Biochemist: The target is an effector-associated domain-containing protein from Methylobacterium frigidaeris, possibly just one domain of it.

Target sequence: MGPSEPGTPHGRPSPDPVVILADLFPGGPSVTGIWERAGGDPSRLDASGDGNAQWRAALGKFRRGGGGANITAESLFAVVRDEYPKYSDLPALERALASLSPR

Starting antibody Fv: VH: QVQLVQSGGGLVQPGGSLRVSCAASGFKIRWYTMDWVRQAPGKGFEWVGRSKPEYRGGTTEYAASVRGRFTISRHTSEDLLYLELNTVKTEDTAVYFCARAITDKKGPSVDRFIPAIWGQGTMVTVSS VL: DIQMTQSPSSVSASVGDRVIITCRASQGISTNLAWYQQKPGRAPRLLIYDASYLQSGVPSRFSGRGSGTEFTLTINSLQPEDFATYYCQQYDSLPLTFGGGTKVEIK

Backbone model:
């Protein structure tokens, strides 16, 4: 879990980024087009399991640099923010994705 | 720069047809919910219809006033949204706007959509 | 269909004034309410949605509040660029429906 900020609107601990992404995009990173929109290569994604499992696999691959040449923490976050601009956990998601960045 | 550039429109006789177009720039329409909204001269707004992207079920909804007469369609590879107006009436005279919606998540699997990024509008005049 | 009633229909105001615009829904819409600004010959600009959430790039002098059936838009210090027509719009259910508008004009 990345650094948390006090005062999230829900009063919860900062969630796992998989939990956030699967809630917003329950079909997974491929079917919803989020990975491709962020510059990733959806052909590299594991399509097995439910949306939660697919997001977990995709973020695991992202951490290791394997999701495609153009996907970054910033580009993935930007696509999510573009779709859900007022989602209360966006700051926590941004921090969590940044902590996963390759290198 | 995300924008919508509209074209088409003009004068049409009652009972006639025409197509208005909306071109997306800076984004791919295949991933976004799109609305058509119209404004009669000197009046407020009337929602015309909504096209959801394929991953959200690909459905299209229409206002009762236009259902059966108007058709919303996409040319996804070209990032174009169309509104075909058929069997037009004088009360269809308006500026027609396309808009890209943003999503307001209200709960698990509960989303609402708000027209947010608007094209410049195109005038359709239905007159004898 | 959910009817949106907006008041006043027009207001005459000076730069620096506080302007309050009211919108009422014919049934409860929770916080599913947006506000738009429109200048003549232009597309509307989204100012606020979810009753109170300010869209990116909108000045903080704009604020919204309300839930259920009654909502307000407040402009806390009117600027020359704020003379326009303002519309509320519900998005709780289809069809989307708009208020009749409030024209804010220079006194």
């Amino acid at each position: 879990m990345g650094p948390s900020e006090p005062g999230t609107p829900h009063g919860r601990p900062s969630p796992d980024p998989v939990v956030i992404l699967a809630d917003l995009f329950p079909g997974g990173p491929s079917v919803t087009g989020i990975w491709e929109r962020a510059g990733g290569d959806p052909s590299r994604l594991d399509a097995s399991g439910d949306g939660n499992a697919q997001w977990r696999a995709a973020l695991g691959k992202f951490r290791r640099g394997g999701g495609g040449a153009n996907i970054t923490a910033e580009s993935l976050f930007a696509v999510v923010r573009d779709e859900y601009p007022k989602y209360s956990d966006l700051p926590a998601l941004e921090r969590a994705l940044a902590s996963l960045s390759p290198r | 720069q995300v924008q919508l550039v509209q074209s088409g429109g003009g004068l049409v006789q009652p009972g006639g047809s025409l197509r208005v177009s909306c071109a997306a720039s800076g984004f791919k329409i295949r991933w976004y919910t799109m609305d058509w909204v119209r404004q009669a001269p000197g009046k407020g707004f009337e929602w015309v219809g909504r096209s959801k992207p394929e991953y959200r079920g690909g459905t299209t909804e229409y206002a009762a006033s236009v259902r059966g007469r108007f058709t919303i369609s996409r040319h996804t590879s070209e990032d174009l949204l169309y509104l075909e107006l058929n069997t037009v009436k004088t009360e269809d005279t308006a500026v027609y706007f396309c808009a890209r919606a943003i999503t307001d998540k209200k709960g698990p699997s509960v989303d609402r959509f708000i027209p947010a990024i608007w094209g410049q509008g195109t005038m359709v005049t239905v007159s004898s | 269909d959910i009817q949106m009633t907006q008041s006043p229909s027009s207001v005459s105001a000076s730069v620096g004034d506080r302007v309050i615009i009211t919108c009422r829904a014919s049934q409860g819409i929770s916080t599913n309410l947006a506000w738009y600004q429109q200048k003549p010959g232009r597309a509307p600009r989204l100012l606020i949605y979810d009753a109170s959430y300010l869209q990116s790039g909108v000045p903080s002098r704009f604020s919204g509040r309300g839930s259920g059936t009654e909502f307000t838009l407040t402009i806390n210090s009117l600027q020359p660029e704020d003379f326009a027509t303002y519309y509320c719009q519900q998005y709780d259910s289809l069809p989307l429906t708009f208020g009749g508008g409030t024209k804010v004009e220079i006194k």

Where do they meet?

Structural biologist: Every structure here is predicted, and every verdict on binding is computed from those structures rather than measured. Numbering runs sequentially along each chain. The site includes target helix residues Asp23, Leu24, Val31, Thr32, Arg37, Asp82 and Glu83, and a loop carrying Tyr84, Pro85, Lys86 and Tyr87. All three heavy-chain CDRs make contact, while the light chain meets target Pro85 and Lys86. Each variant is compared with the incumbent, the best design so far, and its changes carry forward only if it takes over.

Biochemist: What does light-chain Y53F, in CDR-L2, do?

Structural biologist: It is predicted to be neutral, so the starting design stays. The tyrosine hydrogen-bonds to the backbone of target Pro85 and rests against Lys86. Phenylalanine keeps only the packing, which suggests the hydroxyl is dispensable.

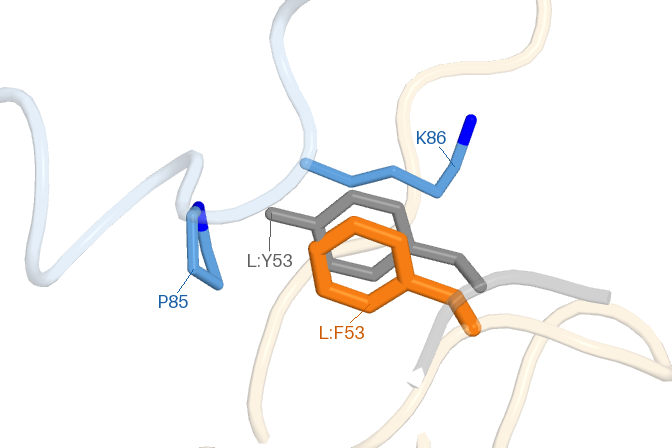
Light-chain Y53F beside target Pro85 and Lys86, with the old side chain gray, the new one orange and target residues blue. Throughout, dashed lines are the polar contacts of just the one model drawn; the discussion ignores those that don't recur across predictions.

Biochemist: And heavy-chain D104L/V110I/D111E, in CDR-H3?

Structural biologist: That scores far below the incumbent, with no reliable placement on the target. Heavy-chain Asp104 normally forms a salt bridge with target Lys86, heavy-chain Asp111 hydrogen-bonds to target Tyr84, and heavy-chain Val110 has no steady partner. Leucine removes a charge and glutamate lengthens a side chain, but the effects can't be separated.

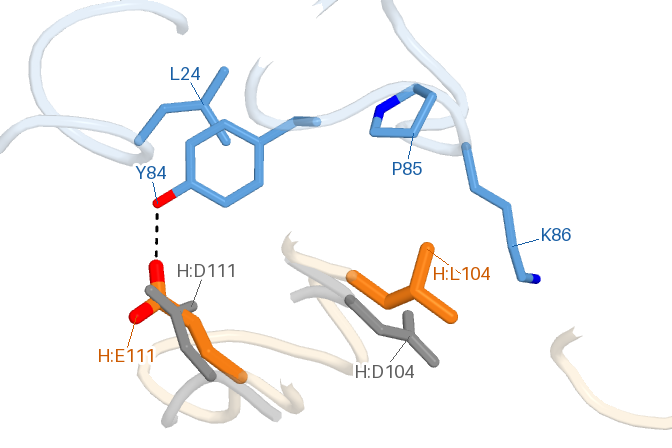
Heavy-chain D104L/D111E with target Leu24, Tyr84, Pro85 and Lys86.

Biochemist: How about light-chain Y53S?

Structural biologist: It is expected to hurt badly, and the binding arrangement becomes uncertain. Serine has a hydroxyl but no ring to lie against target Lys86. Since phenylalanine is tolerated, the ring is probably what matters.

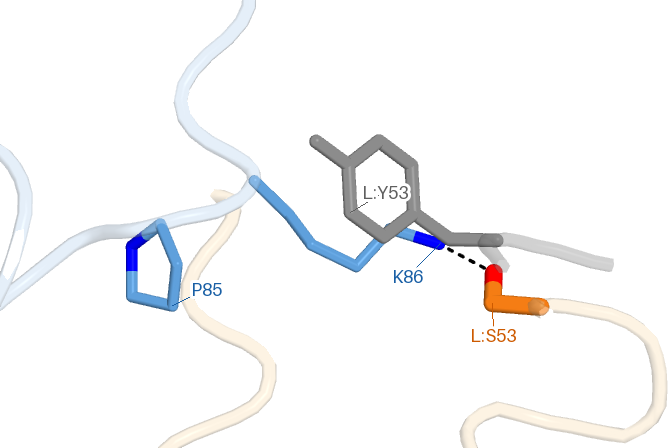
Light-chain Y53S near target Pro85 and Lys86.

Biochemist: What about light-chain Y49E, in the framework?

Structural biologist: The change is predicted to be strongly deleterious. The tyrosine lies against target Lys86 and hydrogen-bonds to its backbone, whereas glutamate yields no dependable complex. An opposite charge near that lysine apparently cannot replace an aromatic surface.

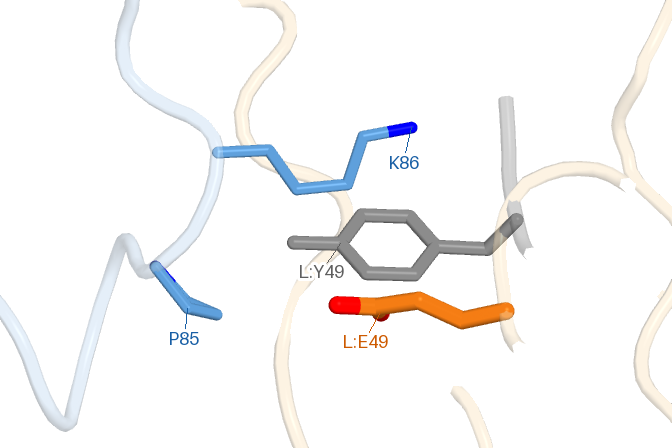
Light-chain Y49E with target Pro85 and Lys86.

Biochemist: Suppose heavy-chain P108D comes with light-chain Y49S?

Structural biologist: The pair scores far below the incumbent and has no convincing pose. The CDR-H3 proline only grazes target Asp23, though it may shape its own loop, and serine removes a ring from beside target Lys86. Either could be responsible.

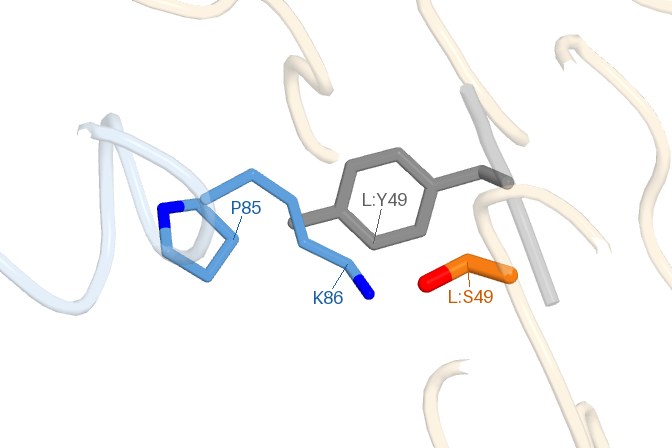
Light-chain Y49S beside target Pro85 and Lys86.

Biochemist: And heavy-chain R56K with light-chain D50Y/Y53S?

Structural biologist: They are expected to hurt greatly, leaving the docking unresolved. In the incumbent, heavy-chain Arg56 of CDR-H2 pairs with target Glu83 and hydrogen-bonds to Tyr84, while light-chain Asp50 of CDR-L2 pairs with target Lys86. Light-chain Y53S is damaging alone, so this says little about the other two changes.

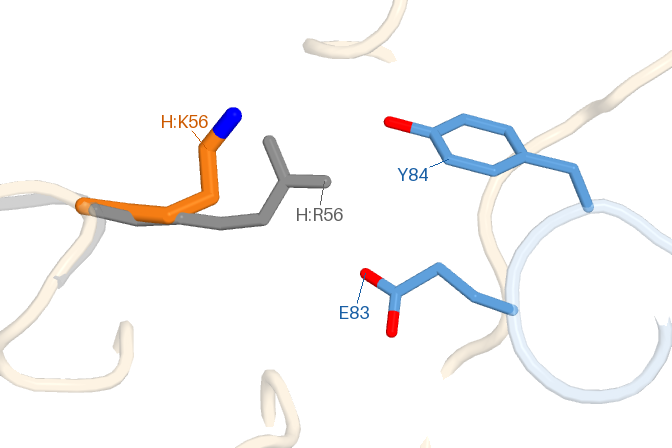
Heavy-chain R56K, laid onto the earlier design's pose, with target Glu83 and Tyr84.

Biochemist: What happens with heavy-chain V110T?

Structural biologist: It scores below the incumbent. The valine has no consistent target contact, yet with the similarly sized, more polar threonine the pose is uncertain. The contacts don't explain this; an effect on CDR-H3 shape is possible.

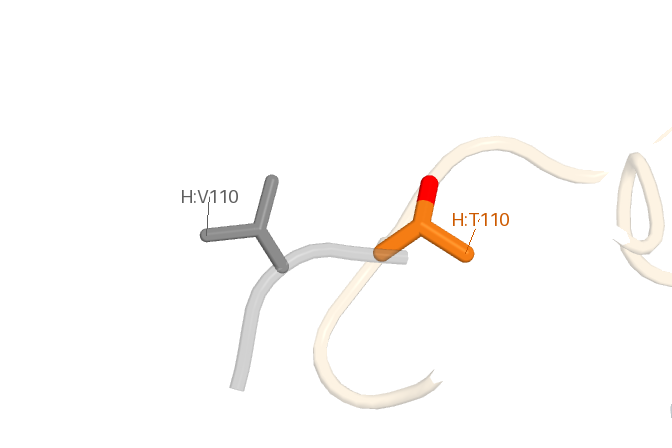
Heavy-chain V110T, with no target residue close enough to draw.

Biochemist: How does light-chain Y49F fare?

Structural biologist: It is predicted to be beneficial and becomes the incumbent. The hydrogen bond to the target Lys86 backbone goes, but the ring now touches Pro85 as well as Lys86. Elsewhere, heavy-chain Tyr32 gains packing against target Arg37, and heavy-chain Asp104 loses its salt bridge to target Lys86. A nonpolar ring seems to suit the proline and the lysine's hydrocarbon stem.

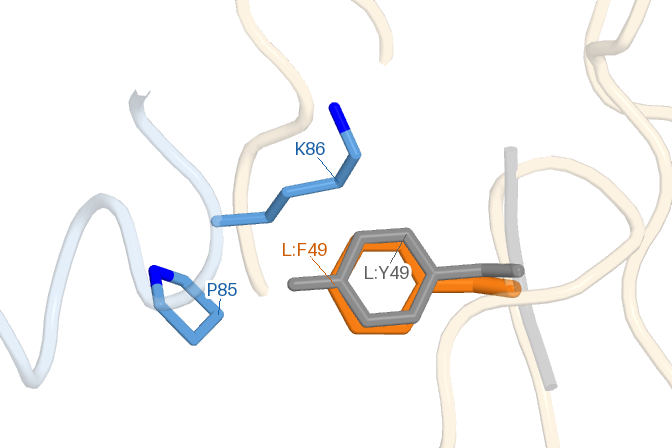
Light-chain Y49F near target Pro85 and Lys86.

Biochemist: From there, what about heavy-chain Y32N with light-chain F49L/Y53N?

Structural biologist: This variant scores far below the incumbent and cannot be placed reliably. Heavy-chain Tyr32, in CDR-H1, hydrogen-bonds to target Arg37 and Asp82, and the two light-chain rings cover target Pro85 and Lys86. Shrinking three aromatics together probably removes too much contact surface.

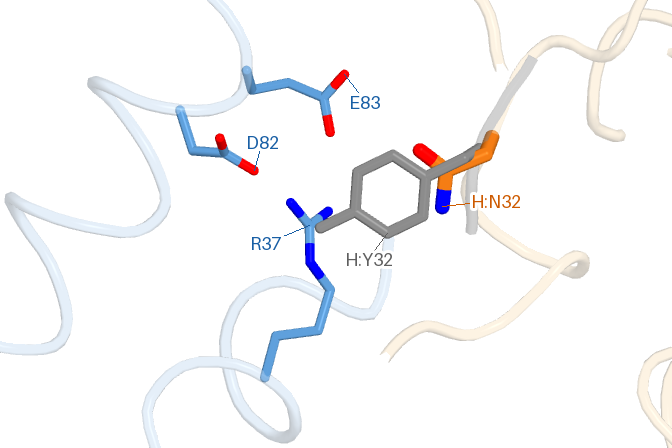
Heavy-chain Y32N with target Arg37, Asp82 and Glu83.

Biochemist: And heavy-chain Y55H/I102W with light-chain D50E?

Structural biologist: The combination is predicted to be highly deleterious, with no trustworthy pose. Heavy-chain Tyr55, in CDR-H2, rests on target Val31 and Thr32 and hydrogen-bonds to Glu83. Heavy-chain Ile102, in CDR-H3, meets target Pro85, and light-chain Asp50 pairs with target Lys86. Each replacement keeps some of the chemistry but alters the size, so poor fit is plausible, though I can't say where.

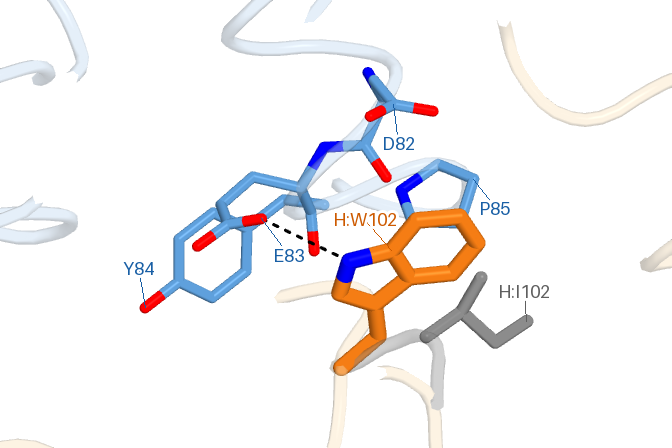
Heavy-chain I102W beside target Asp82, Glu83, Tyr84 and Pro85.

Biochemist: What does heavy-chain D111P do?

Structural biologist: It is expected to hurt severely. The aspartate both hydrogen-bonds to and packs against target Tyr84, while proline holds no steady contact here. Heavy-chain Tyr32 also loses its hold on target Arg37, suggesting that the disturbance spreads beyond CDR-H3.

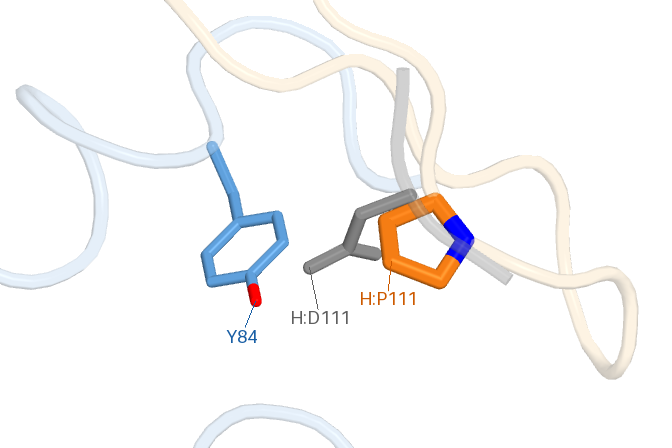
Heavy-chain D111P near target Tyr84.

Biochemist: And heavy-chain Y32L?

Structural biologist: That scores below the incumbent. Leucine cannot make the tyrosine's hydrogen bonds to target Arg37 and Asp82, and merely brushes Arg37. The salt bridge from heavy-chain Arg100 to target Asp82 disappears too, as does heavy-chain Asp111's packing against target Tyr84. The position seems to prefer a long side chain with a polar tip.

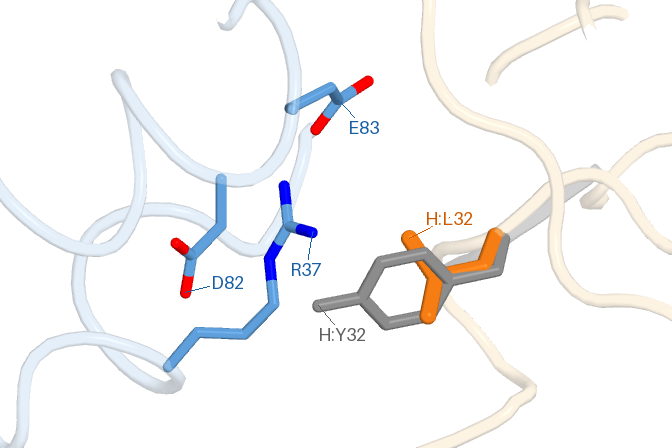
Heavy-chain Y32L beside target Arg37, Asp82 and Glu83.

Biochemist: What of heavy-chain Y55E/R56L with light-chain D50Y?

Structural biologist: Together they are predicted to be strongly deleterious, and no credible complex emerges. They remove the salt-bridge partners of target Glu83 and Lys86, and put an acid where tyrosine hydrogen-bonds to Glu83. Lost pairing and charge repulsion are reasonable suspects, but neither is isolated.

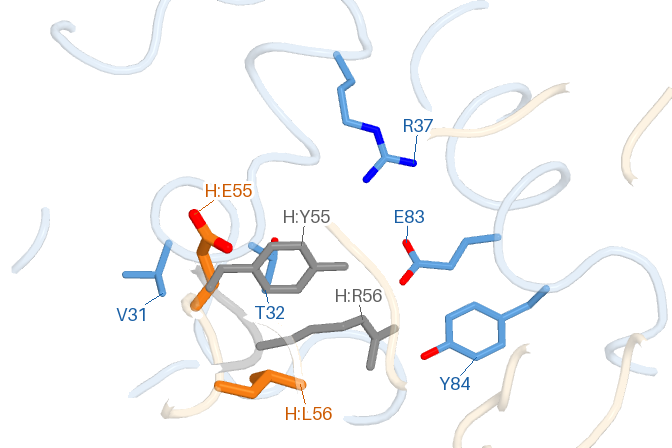
Heavy-chain Y55E/R56L with target Val31, Thr32, Arg37, Glu83 and Tyr84.

Biochemist: How about heavy-chain I102Y/T103A/D111P?

Structural biologist: This set is expected to help, and all three changes enter the incumbent. Tyrosine takes over isoleucine's contact with target Pro85. Alanine gives up threonine's side-chain hydrogen bonds to target Glu83, but keeps the backbone-to-backbone bond and nestles against Glu83 and Tyr84. Proline lacks aspartate's hydrogen bond, yet this time it does lie against target Tyr84. Since the same proline is costly alone, its companions may let the loop settle differently. No single change can take the credit.

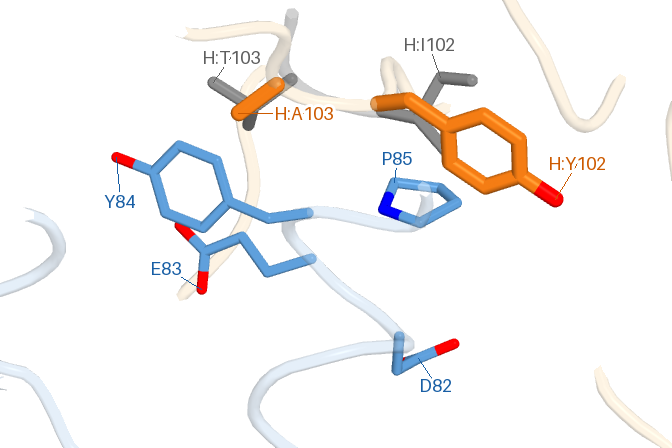
Heavy-chain I102Y/T103A with target Asp82, Glu83, Tyr84 and Pro85.

Biochemist: Then heavy-chain P111L?

Structural biologist: It is predicted to be neutral, so proline stays. Leucine also leans on target Tyr84, and heavy-chain Lys105 gains a hydrogen bond to the backbone of target Asp23. In this version of the loop, nonpolar contact seems sufficient without proline's rigidity.

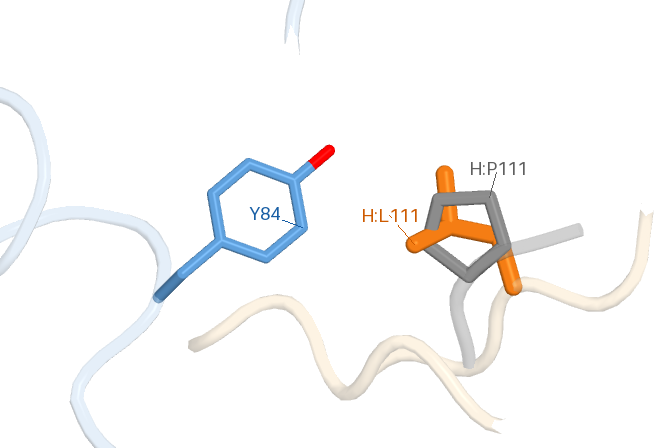
Heavy-chain P111L beside target Tyr84.

Biochemist: What about heavy-chain Y32R with light-chain L33V?

Structural biologist: The pair scores above the incumbent and replaces it. Arginine gives up tyrosine's hydrogen bond and packing with target Arg37, and brings a like charge close to it. In exchange, it forms a salt bridge with target Asp82, hydrogen-bonds to that residue's backbone and lies against Glu83. Engaging the acidic patch plausibly outweighs the repulsion. Light-chain position 33, in CDR-L1, has no steady target contact before or after, but an indirect contribution remains possible.

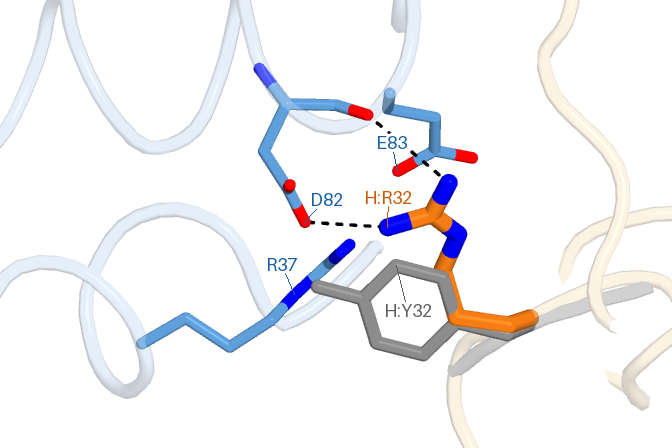
Heavy-chain Y32R near target Arg37, Asp82 and Glu83.

Biochemist: And heavy-chain A103K with light-chain F49L?

Structural biologist: That is expected to hurt a great deal, leaving no well-defined pose. Lysine may crowd the spot where alanine meets target Glu83 and Tyr84, while leucine removes the ring covering target Pro85 and Lys86. Either or both could matter.

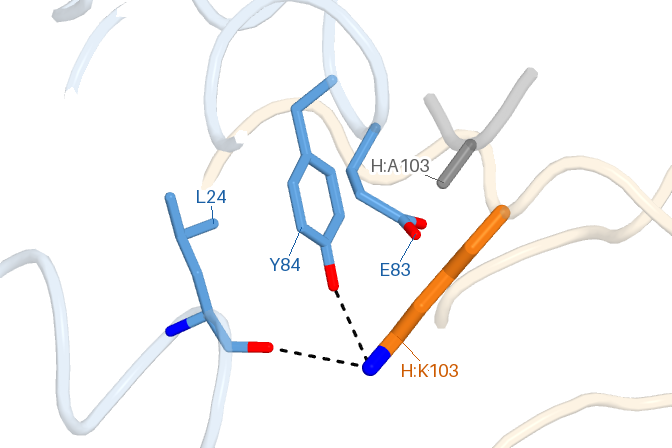
Heavy-chain A103K with target Leu24, Glu83 and Tyr84.

Biochemist: What if heavy-chain A103T and light-chain F49Y restore those two starting residues?

Structural biologist: The variant scores far below the incumbent. Threonine keeps alanine's contacts, and tyrosine regains its bond to the target Lys86 backbone but stops packing against Pro85. Heavy-chain Tyr55 also loses contact with target Phe25, and heavy-chain Pro111 with target Tyr84. Looser packing may contribute, although these modest shifts don't fully explain so large a drop.

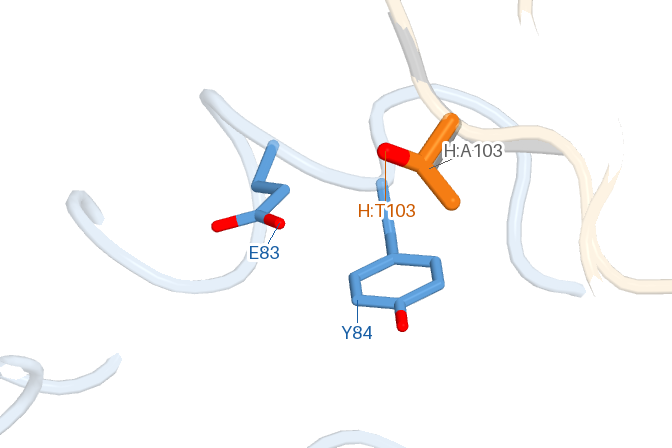
Heavy-chain A103T beside target Glu83 and Tyr84.

Biochemist: Which design comes out best overall?

Structural biologist: The one carrying heavy-chain Y32R/I102Y/T103A/D111P and light-chain L33V/Y49F. It scores far above the start, and its interface is predicted with confidence.

Final sequence: VH: QVQLVQSGGGLVQPGGSLRVSCAASGFKIRWRTMDWVRQAPGKGFEWVGRSKPEYRGGTTEYAASVRGRFTISRHTSEDLLYLELNTVKTEDTAVYFCARAYADKKGPSVPRFIPAIWGQGTMVTVSS VL: DIQMTQSPSSVSASVGDRVIITCRASQGISTNVAWYQQKPGRAPRLLIFDASYLQSGVPSRFSGRGSGTEFTLTINSLQPEDFATYYCQQYDSLPLTFGGGTKVEIK

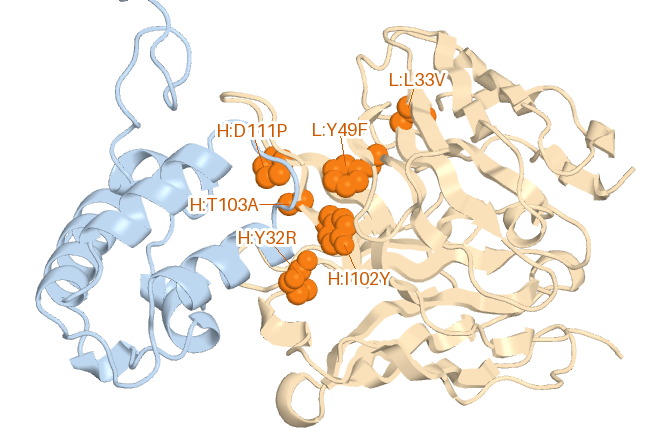
The whole final complex, with the target pale blue, the binder pale orange and side chains that differ from the start as orange spheres.

Biochemist: So what does this target want from a binder?

Structural biologist: The predictions favor a close fit around target Asp82 through Lys86. At the acidic end they favor positive partners: heavy-chain Arg32 and Arg100 for target Asp82, and heavy-chain Arg56 for target Glu83. In the middle, heavy-chain Ala103 makes a backbone hydrogen bond to target Glu83, heavy-chain Tyr102 covers target Pro85, and proline or leucine at heavy-chain 111 meets target Tyr84. Those three CDR-H3 positions are best treated as a set.

At the other end, they favor aromatic rings around target Lys86: phenylalanine at light-chain 49 and tyrosine or phenylalanine at light-chain 53, with light-chain Asp50 supplying the countercharge. The best design also keeps heavy-chain Trp31 and Tyr55 around target Thr32, and heavy-chain Lys105 paired with target Asp23, though no variant isolates their value.

The predictions disfavor trading the light-chain rings for small or acidic residues, leucine at heavy-chain 32, threonine at heavy-chain 110, and proline at heavy-chain 111 without its companion changes. Along the target's Tyr84 to Lys86 loop, they generally favor preserving packing over preserving every side-chain hydrogen bond.